# Mutating a nanobody against a DUF721 domain-containing protein

The target is a DUF721 domain-containing protein from the Parcubacteria group.

Target sequence: MWTRLKNIIPLVTSRLNLEKQSEEQRIYLLWSSTISRAYGAEYRDRFKPTNFRNKTLFVTCPNSVWVNELQMKSGELAGKINQEIGFSAVERIKFFC

Starting nanobody, numbered sequentially along the chain: QVQLVESGGGLVQAGGSLRLSCAASRSLSIFNKMGWYRQAPGKQRELVADILSSGITYYADSVKGRFTIARDNAKNTAYLQMNSLKPEDTAVYYCNAIESDPLFRSLWGQGTQVTVSS

The predicted pose of the binder on its target:
């Protein structure tokens, strides 16, 4: 009885983790693509996404000047990601250095 | 439709200077960035310098300290001042601009030849 529940719980947890990772991976790919379009291919890897949770994308920048630049553009960047994915996946982008 | 027209290329001796100009047919305020790329024979096109709408600038390591990018919003023109030119700076130089969202359309000039003789 208890053993059957243990076997089911890990399978459900594993599937939920894969679904979350897939959505997170799609957001990260769309981030790279969006940056490449907005600033050029040379910028694709300068601003690395580090986490996505609660509809908030977290992105590292090389310095505070870039934090200010990207924060001013955050609505446009999130809008482009949401347009490509087809729903409001990203509500906020937080930048830090 | 937005057009970019380059000028200022030519032949110059090593150690000399040139100033490239890129005139846009519209206000520069419509661009996320403007910049200069170059392509030497047998090589891939590379970013030389750019300037963002916020004023942030970038320079490739090979030109840092020798080249300066600037813009004149009143003339709708971006400039690349190239000082202490070296033979390895010989290339076709292309002006590039990227329009703001929602399009992010990339625009290119026709290119201008810069030749630095030793």
């Amino acid at each position: 009885m208890w053993t059957r529940l243990k076997n089911i719980i890990p399978l459900v947890t594993s599937r939920l983790n894969l679904e979350k990772q897939s959505e997170e991976q799609r957001i990260y790919l769309l981030w790279s693509s969006t940056i490449s379009r907005a600033y050029g291919a040379e910028y694709r890897d300068r601003f690395k996404p580090t986490n996505f949770r609660n509809k908030t994308l977290f992105v590292t920048c090389p310095n505070s000047v870039w934090v200010n630049e990207l924060q001013m553009k955050s609505g446009e960047l999130a809008g482009k990601i949401n347009q490509e994915i087809g729903f409001s996946a990203v509500e906020r982008i937080k930048f830090f250095c | 439709q937005v057009q970019l027209v380059e000028s200022g290329g030519g032949l110059v001796q090593a150690g000399g200077s040139l100033r490239l100009s890129c005139a846009a047919s519209r206000s520069l305020s419509i661009f996320n960035k403007m910049g200069w790329y170059r392509q030497a024979p047998g090589k891939q096109r590379e970013l030389v310098a750019d300037i963002l709408s916020s004023g942030i600038t970038y320079y490739a390591d090979s030109v840092k300290g020798r080249f300066t990018i600037a813009r004149d919003n009143a003339k709708n023109t971006a400039y690349l001042q190239m000082n202490s030119l070296k033979p390895e700076d010989t290339a076709v130089y292309y002006c590039n601009a990227i329009e703001s969202d929602p399009l992010f359309r990339s625009l290119w000039g026709q290119g201008t030849q810069v030749t630095v003789s030793s």

All structures and binding outcomes here are computed predictions, not measurements.

## Round 1: S54G

Problem: What happens when S54G removes a side chain from the binder's CDR2 loop?

Solution: The modelled interface is essentially unchanged. Serine hydrogen-bonds to target E69, and glycine reaches the same residue through its backbone, which may compensate. The starting sequence remains the working design.

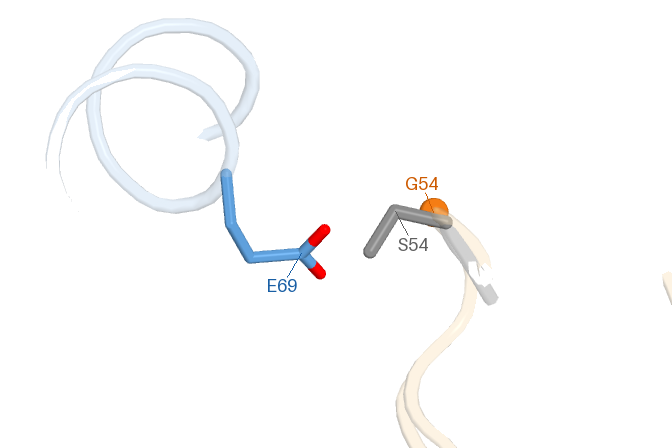
S54G beside target E69, with the old side chain in gray, the new one in orange and target residues in blue. Only one of the repeated predictions is pictured each time, with dashes for its possible hydrogen bonds; some don't hold up in repeat predictions, and the text doesn't count them.

## Round 2: S54N

Problem: How does S54N, which puts an amide at the same position, compare?

Solution: The modelled interface holds steady. Asparagine can donate a hydrogen bond as serine does, and it keeps the link to target E69. S54 stays.

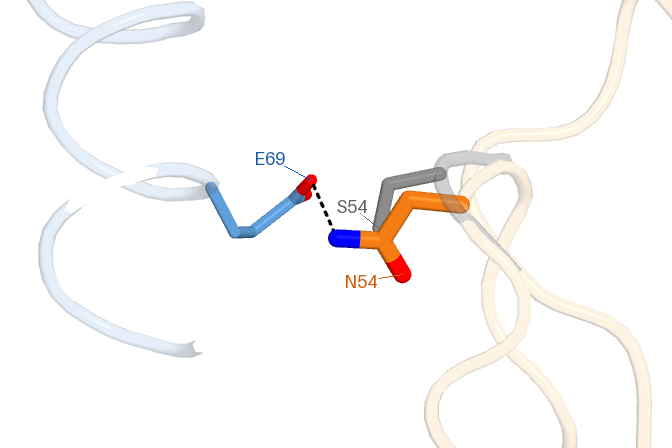
S54N with target E69.

## Round 3: L52Q

Problem: What does the polar mutation L52Q do in CDR2?

Solution: The modelled interface deteriorates sharply. Leucine rests against target Y39, W66 and E69, whereas the glutamine variant cannot be placed reliably. An amide probably suits this largely aromatic patch poorly. The mutation is dropped.

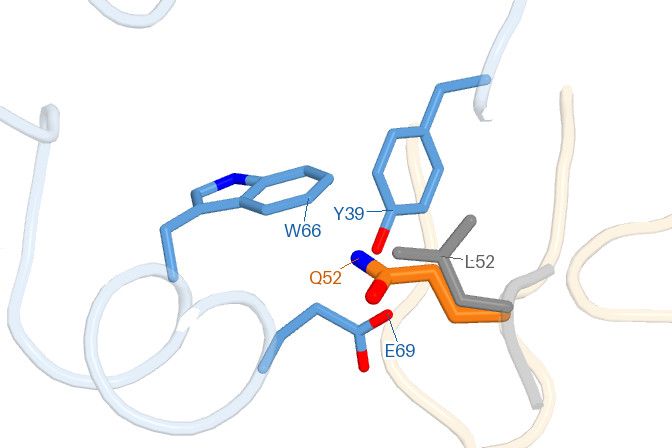
L52Q laid onto the earlier design's pose, with target Y39, W66 and E69.

## Round 4: N32I

Problem: What follows when N32I makes a CDR1 position hydrophobic?

Solution: A large deterioration of the modelled interface follows. Asparagine hydrogen-bonds to target K73 and the backbone of target A38. Isoleucine's side chain can do neither, which may be why no dependable binding mode emerges. N32 is retained.

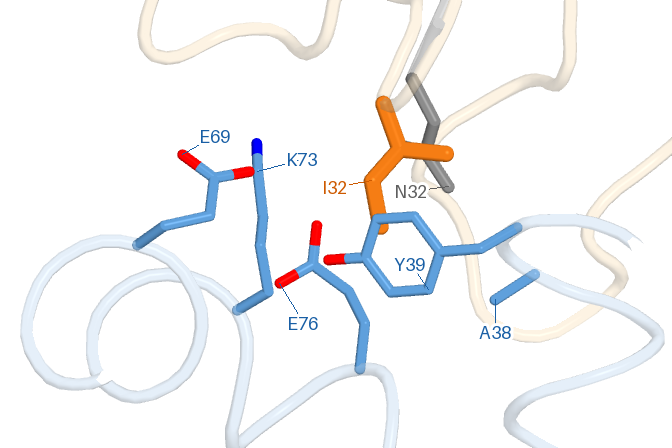
N32I with target A38, Y39, E69, K73 and E76.

## Round 5: N32G and D50G

Problem: How does the binder fare with N32G in CDR1 and D50G in CDR2?

Solution: Its modelled interface deteriorates, and its placement becomes uncertain. The glycines remove both the amide that bonds to target A38 and K73 and the carboxylate that bonds to target Y43. Either loss could matter, and neither mutation is kept.

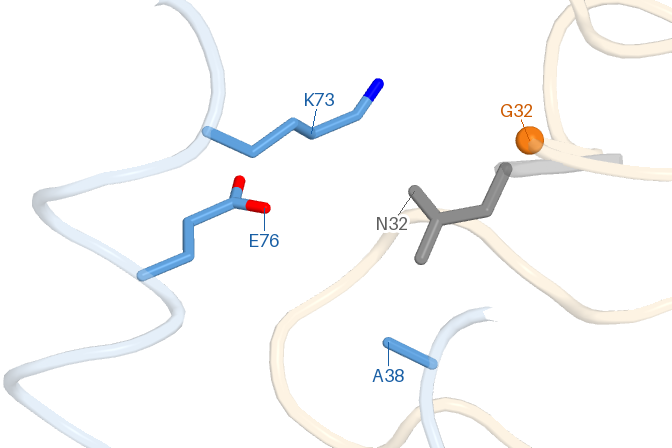
N32G with target A38, K73 and E76.

## Round 6: D50F

Problem: What if D50F replaces that CDR2 carboxylate with a ring?

Solution: Little changes in the quality of the modelled interface. Phenylalanine gives up the hydrogen bond to target Y43 but lies against both Y43 and W66, while binder Y58 loses contact with target R46. Aromatic packing may offset the losses. D50 stays.

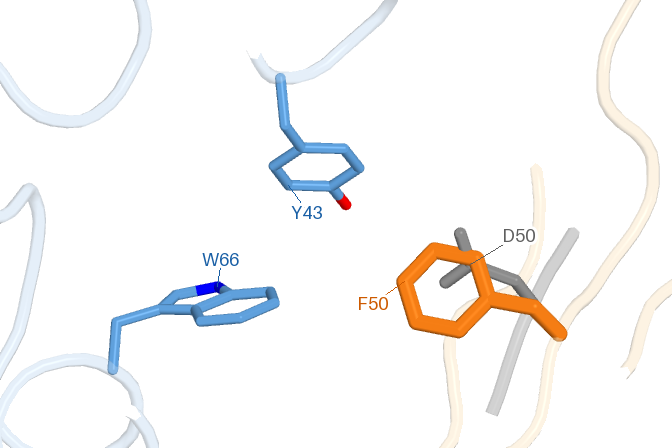
D50F with target Y43 and W66.

## Round 7: L52F

Problem: What is the effect of a larger hydrophobic residue in CDR2, through L52F?

Solution: The modelled interface improves. Phenylalanine keeps leucine's contacts with target Y39, W66 and E69 and also reaches Y43. Binder L47 and Y58 now touch target Y43 too, and Y58 hydrogen-bonds to target R46. The ring plausibly fills the aromatic patch more fully. L52F enters the working design.

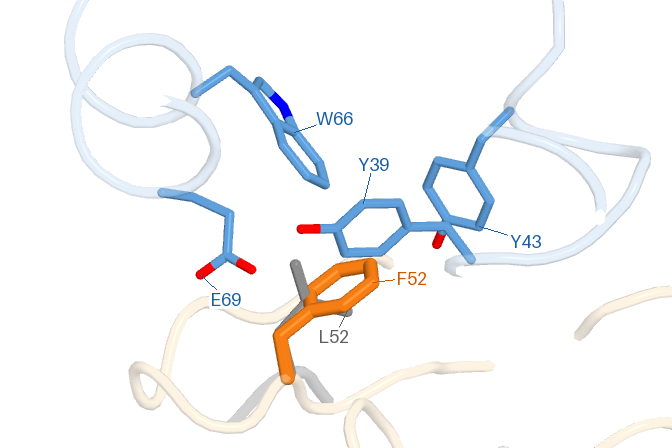
L52F with target Y39, Y43, W66 and E69.

## Round 8: F104W

Problem: How does F104W, which enlarges a ring in CDR3, play out?

Solution: It improves the modelled interface. Phenylalanine contacts target R37, A38 and K80, and tryptophan extends this to T34 and E76. Its broader face probably covers more of these helices, including the aliphatic stems of their charged side chains. F104W is carried forward.

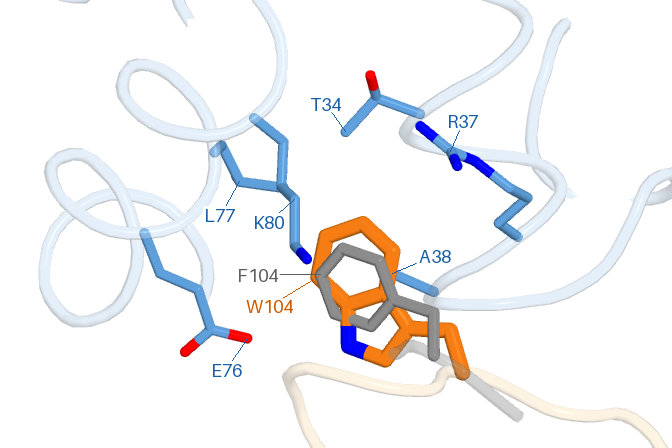
F104W with target T34, R37, A38, E76, L77 and K80.

## Round 9: I98F

Problem: What comes of adding a ring to CDR3 with I98F?

Solution: The modelled interface deteriorates severely. Contact shifts from target A38 and Y39 to R37 and A38, and binder N32 loses its hydrogen bond to the target A38 backbone. The bulkier side chain seems to disturb the neighboring fit, so I98 remains.

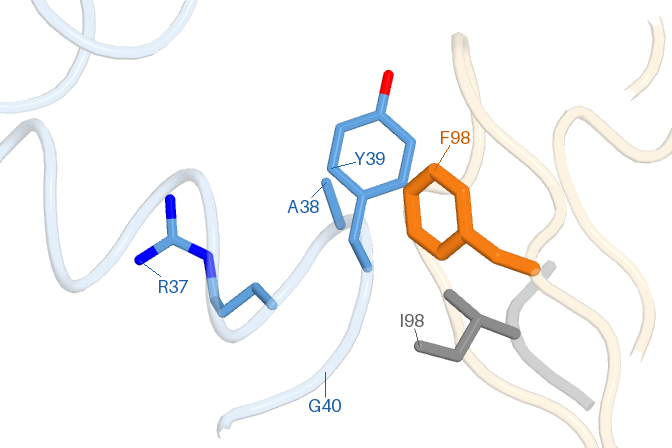
I98F with target R37, A38, Y39 and G40.

## Round 10: S54A

Problem: What happens when S54A removes a CDR2 hydroxyl?

Solution: This time the modelled interface deteriorates. Alanine only grazes target E69, where serine forms a hydrogen bond, and binder K33 loses its bond to the backbone of target Y39. Unlike glycine earlier, alanine shows no substitute backbone bond, which may explain the difference. S54 is kept.

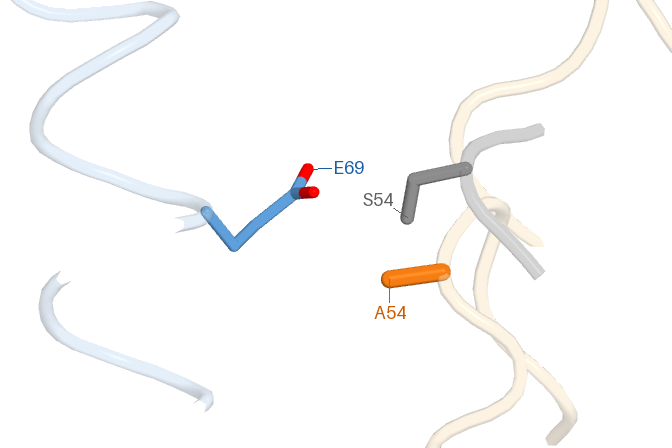
S54A with target E69.

## Round 11: I98L

Problem: How does I98L, which moves a side-chain branch in CDR3, compare?

Solution: The modelled interface deteriorates. Both isomers touch target A38 and Y39, and binder D101 even gains a backbone hydrogen bond to target E76, so the contacts do not explain the result. The working design keeps I98.

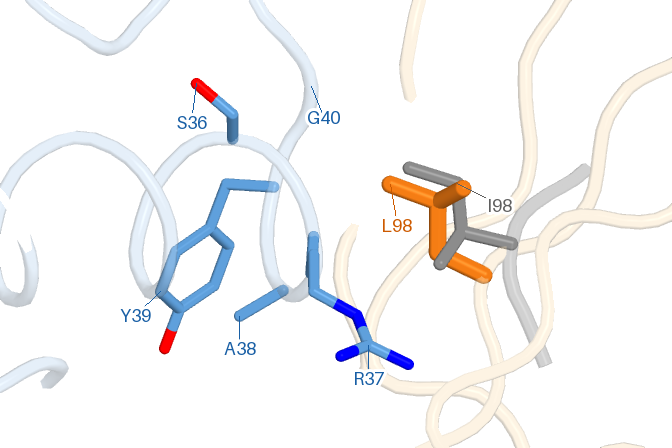
I98L with target S36, R37, A38, Y39 and G40.

## Round 12: F52I and Y58G

Problem: What results when F52I and Y58G together remove aromatic rings from CDR2?

Solution: The result is an improved modelled interface. In the working design, F52 touches target Y39, Y43 and W66, while isoleucine touches Y39, W66 and E69. Glycine gives up Y58's packing with target Y43 and R46 and its hydrogen bond to R46, making no lasting contact itself. These changes do not readily explain the gain, and neither mutation can be credited alone. Both are carried forward.

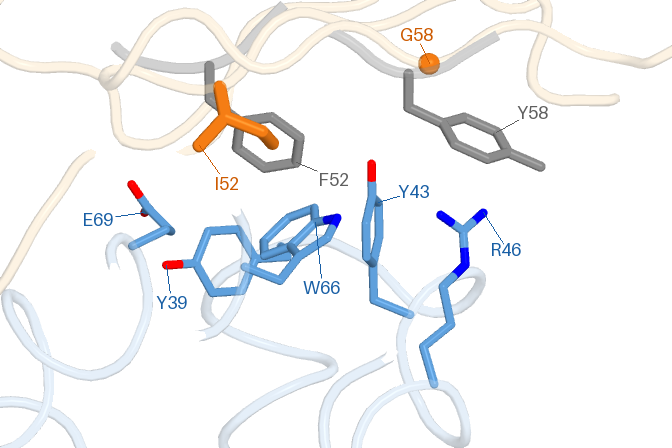
F52I and Y58G with target Y39, Y43, R46, W66 and E69.

## Round 13: N32V and W104I

Problem: What do N32V in CDR1 and W104I in CDR3 do together?

Solution: The modelled interface deteriorates greatly, leaving no trustworthy placement. Valine lacks the amide that bonds to target A38 and K73, and isoleucine is probably too small to span target T34, R37, A38 and K80 as tryptophan does. Their effects cannot be separated, and both are discarded.

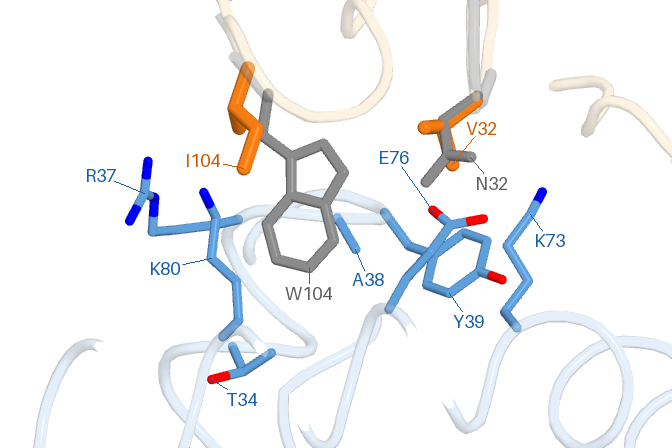
N32V and W104I laid onto the earlier design's pose, with target T34, R37, A38, Y39, K73, E76 and K80.

## Round 14: D50R and L103D

Problem: How do the charge changes D50R in CDR2 and L103D in CDR3 fare?

Solution: With this pair the modelled interface deteriorates steeply, and the binder's position is unresolved. Beforehand, D50 hydrogen-bonds to target Y43 and L103 only brushes target R37. A long, positive arginine may fit badly beside Y43, though the new aspartate could also contribute. Neither is adopted.

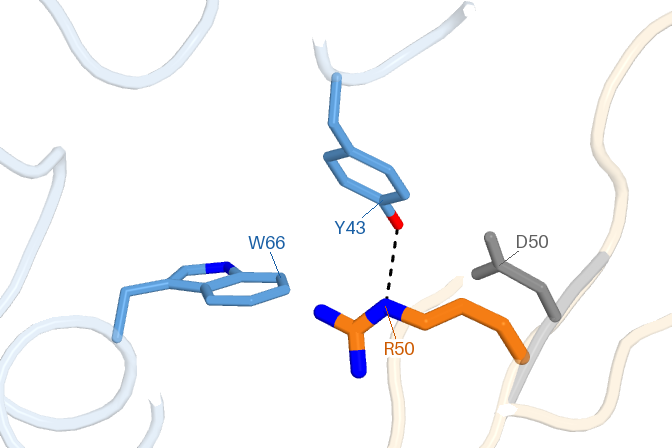
D50R with target Y43 and W66.

## Round 15: S54N

Problem: What does S54N do in CDR2 of the present working design?

Solution: Here the modelled interface deteriorates, although the same mutation is neutral in the starting design. Asparagine keeps the hydrogen bond to target E69 and adds packing against it, so the contacts offer no clear cause. The intervening mutations may have changed what fits. S54 stays.

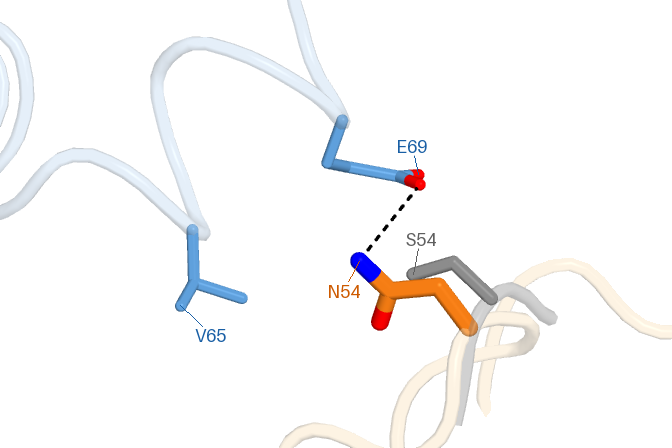
S54N with target V65 and E69.

## Round 16: W104F

Problem: What if W104F restores the original CDR3 ring?

Solution: The modelled interface stays about level. Phenylalanine retains target R37 and A38 but loses T34 and K80, suggesting that tryptophan's earlier advantage depends on the surrounding sequence. W104 remains in the working design.

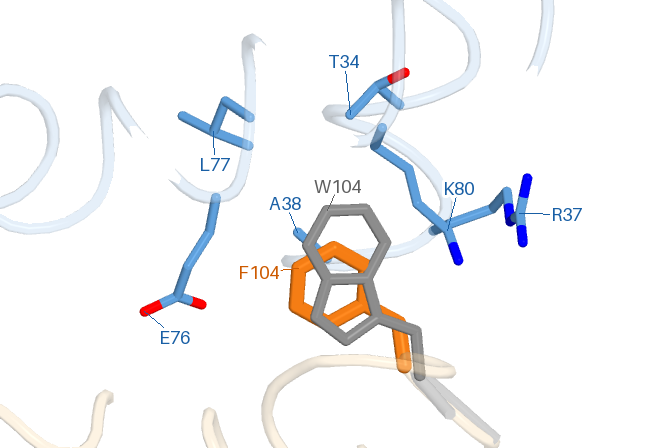
W104F with target T34, R37, A38, E76, L77 and K80.

## Round 17: S54K

Problem: What follows when S54K brings a positive charge to CDR2?

Solution: The modelled interface deteriorates. Serine's hydrogen bond to target E69 disappears, and lysine merely skims target E69 and M72. It may be too long to pair with a glutamate so close by. The mutation is set aside.

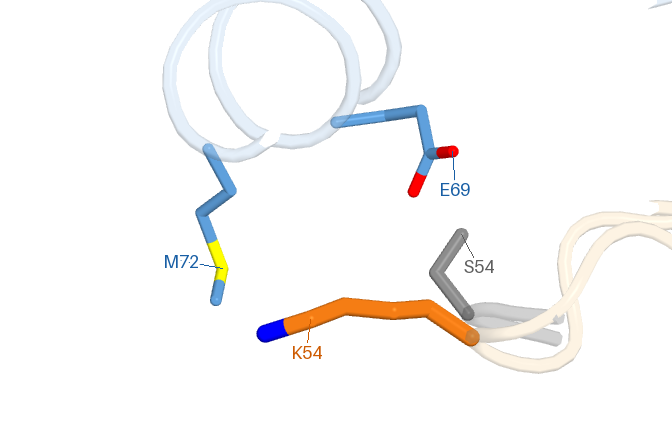
S54K with target E69 and M72.

## Round 18: I56R

Problem: How does I56R, which swaps a hydrophobic CDR2 residue for a charged one, turn out?

Solution: The modelled interface deteriorates substantially. Isoleucine sits against target V65, W66 and E69. Arginine keeps V65 and W66 but loses E69 despite their opposite charges. Placing a charge against this nonpolar patch is probably costly, and I56 is retained.

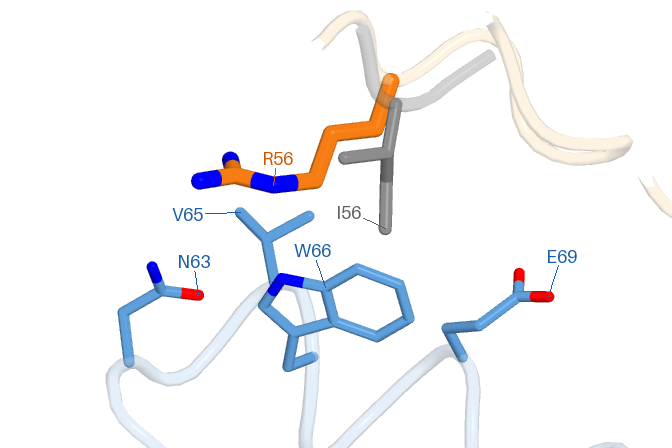
I56R with target N63, V65, W66 and E69.

## The resulting design

The best design comes from round 12 and differs from the start by L52I, Y58G and F104W. Its modelled interface is greatly improved over the starting one, though predicted with only moderate confidence.

Final sequence: QVQLVESGGGLVQAGGSLRLSCAASRSLSIFNKMGWYRQAPGKQRELVADIISSGITGYADSVKGRFTIARDNAKNTAYLQMNSLKPEDTAVYYCNAIESDPLWRSLWGQGTQVTVSS

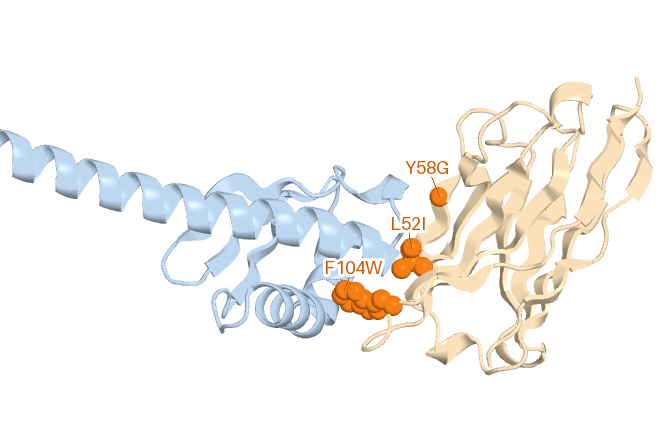
The final complex, with the target in pale blue, the binder in pale orange and side chains that differ from the start as orange spheres.

## What does this target want from a binder?

The predictions favor hydrophobic binder residues against the target's helices: isoleucine or phenylalanine at 52 against target Y39 and W66, isoleucine at 56 against target V65 and W66, and isoleucine at 98 against target A38 and Y39. Binder position 104 suits an aromatic ring over target R37 and A38, with tryptophan and phenylalanine about equal in the final design.

They also favor compact polar residues, with binder N32 bonding to target A38 and K73, and binder S54 to target E69. Binder D50 bonds to target Y43, although phenylalanine is tolerated there in the starting design. Binder K33 and Y37 bond to target Y39 and E42, respectively, but are never mutated. The binder's Y58 ring appears dispensable, at least alongside I52.

The predictions disfavor glutamine at binder position 52, arginine at 56, isoleucine at 32, and leucine or phenylalanine at 98. In the later designs, alanine, asparagine and lysine at 54 all fall short of serine. Positive charges placed near target E69 bring no predicted benefit.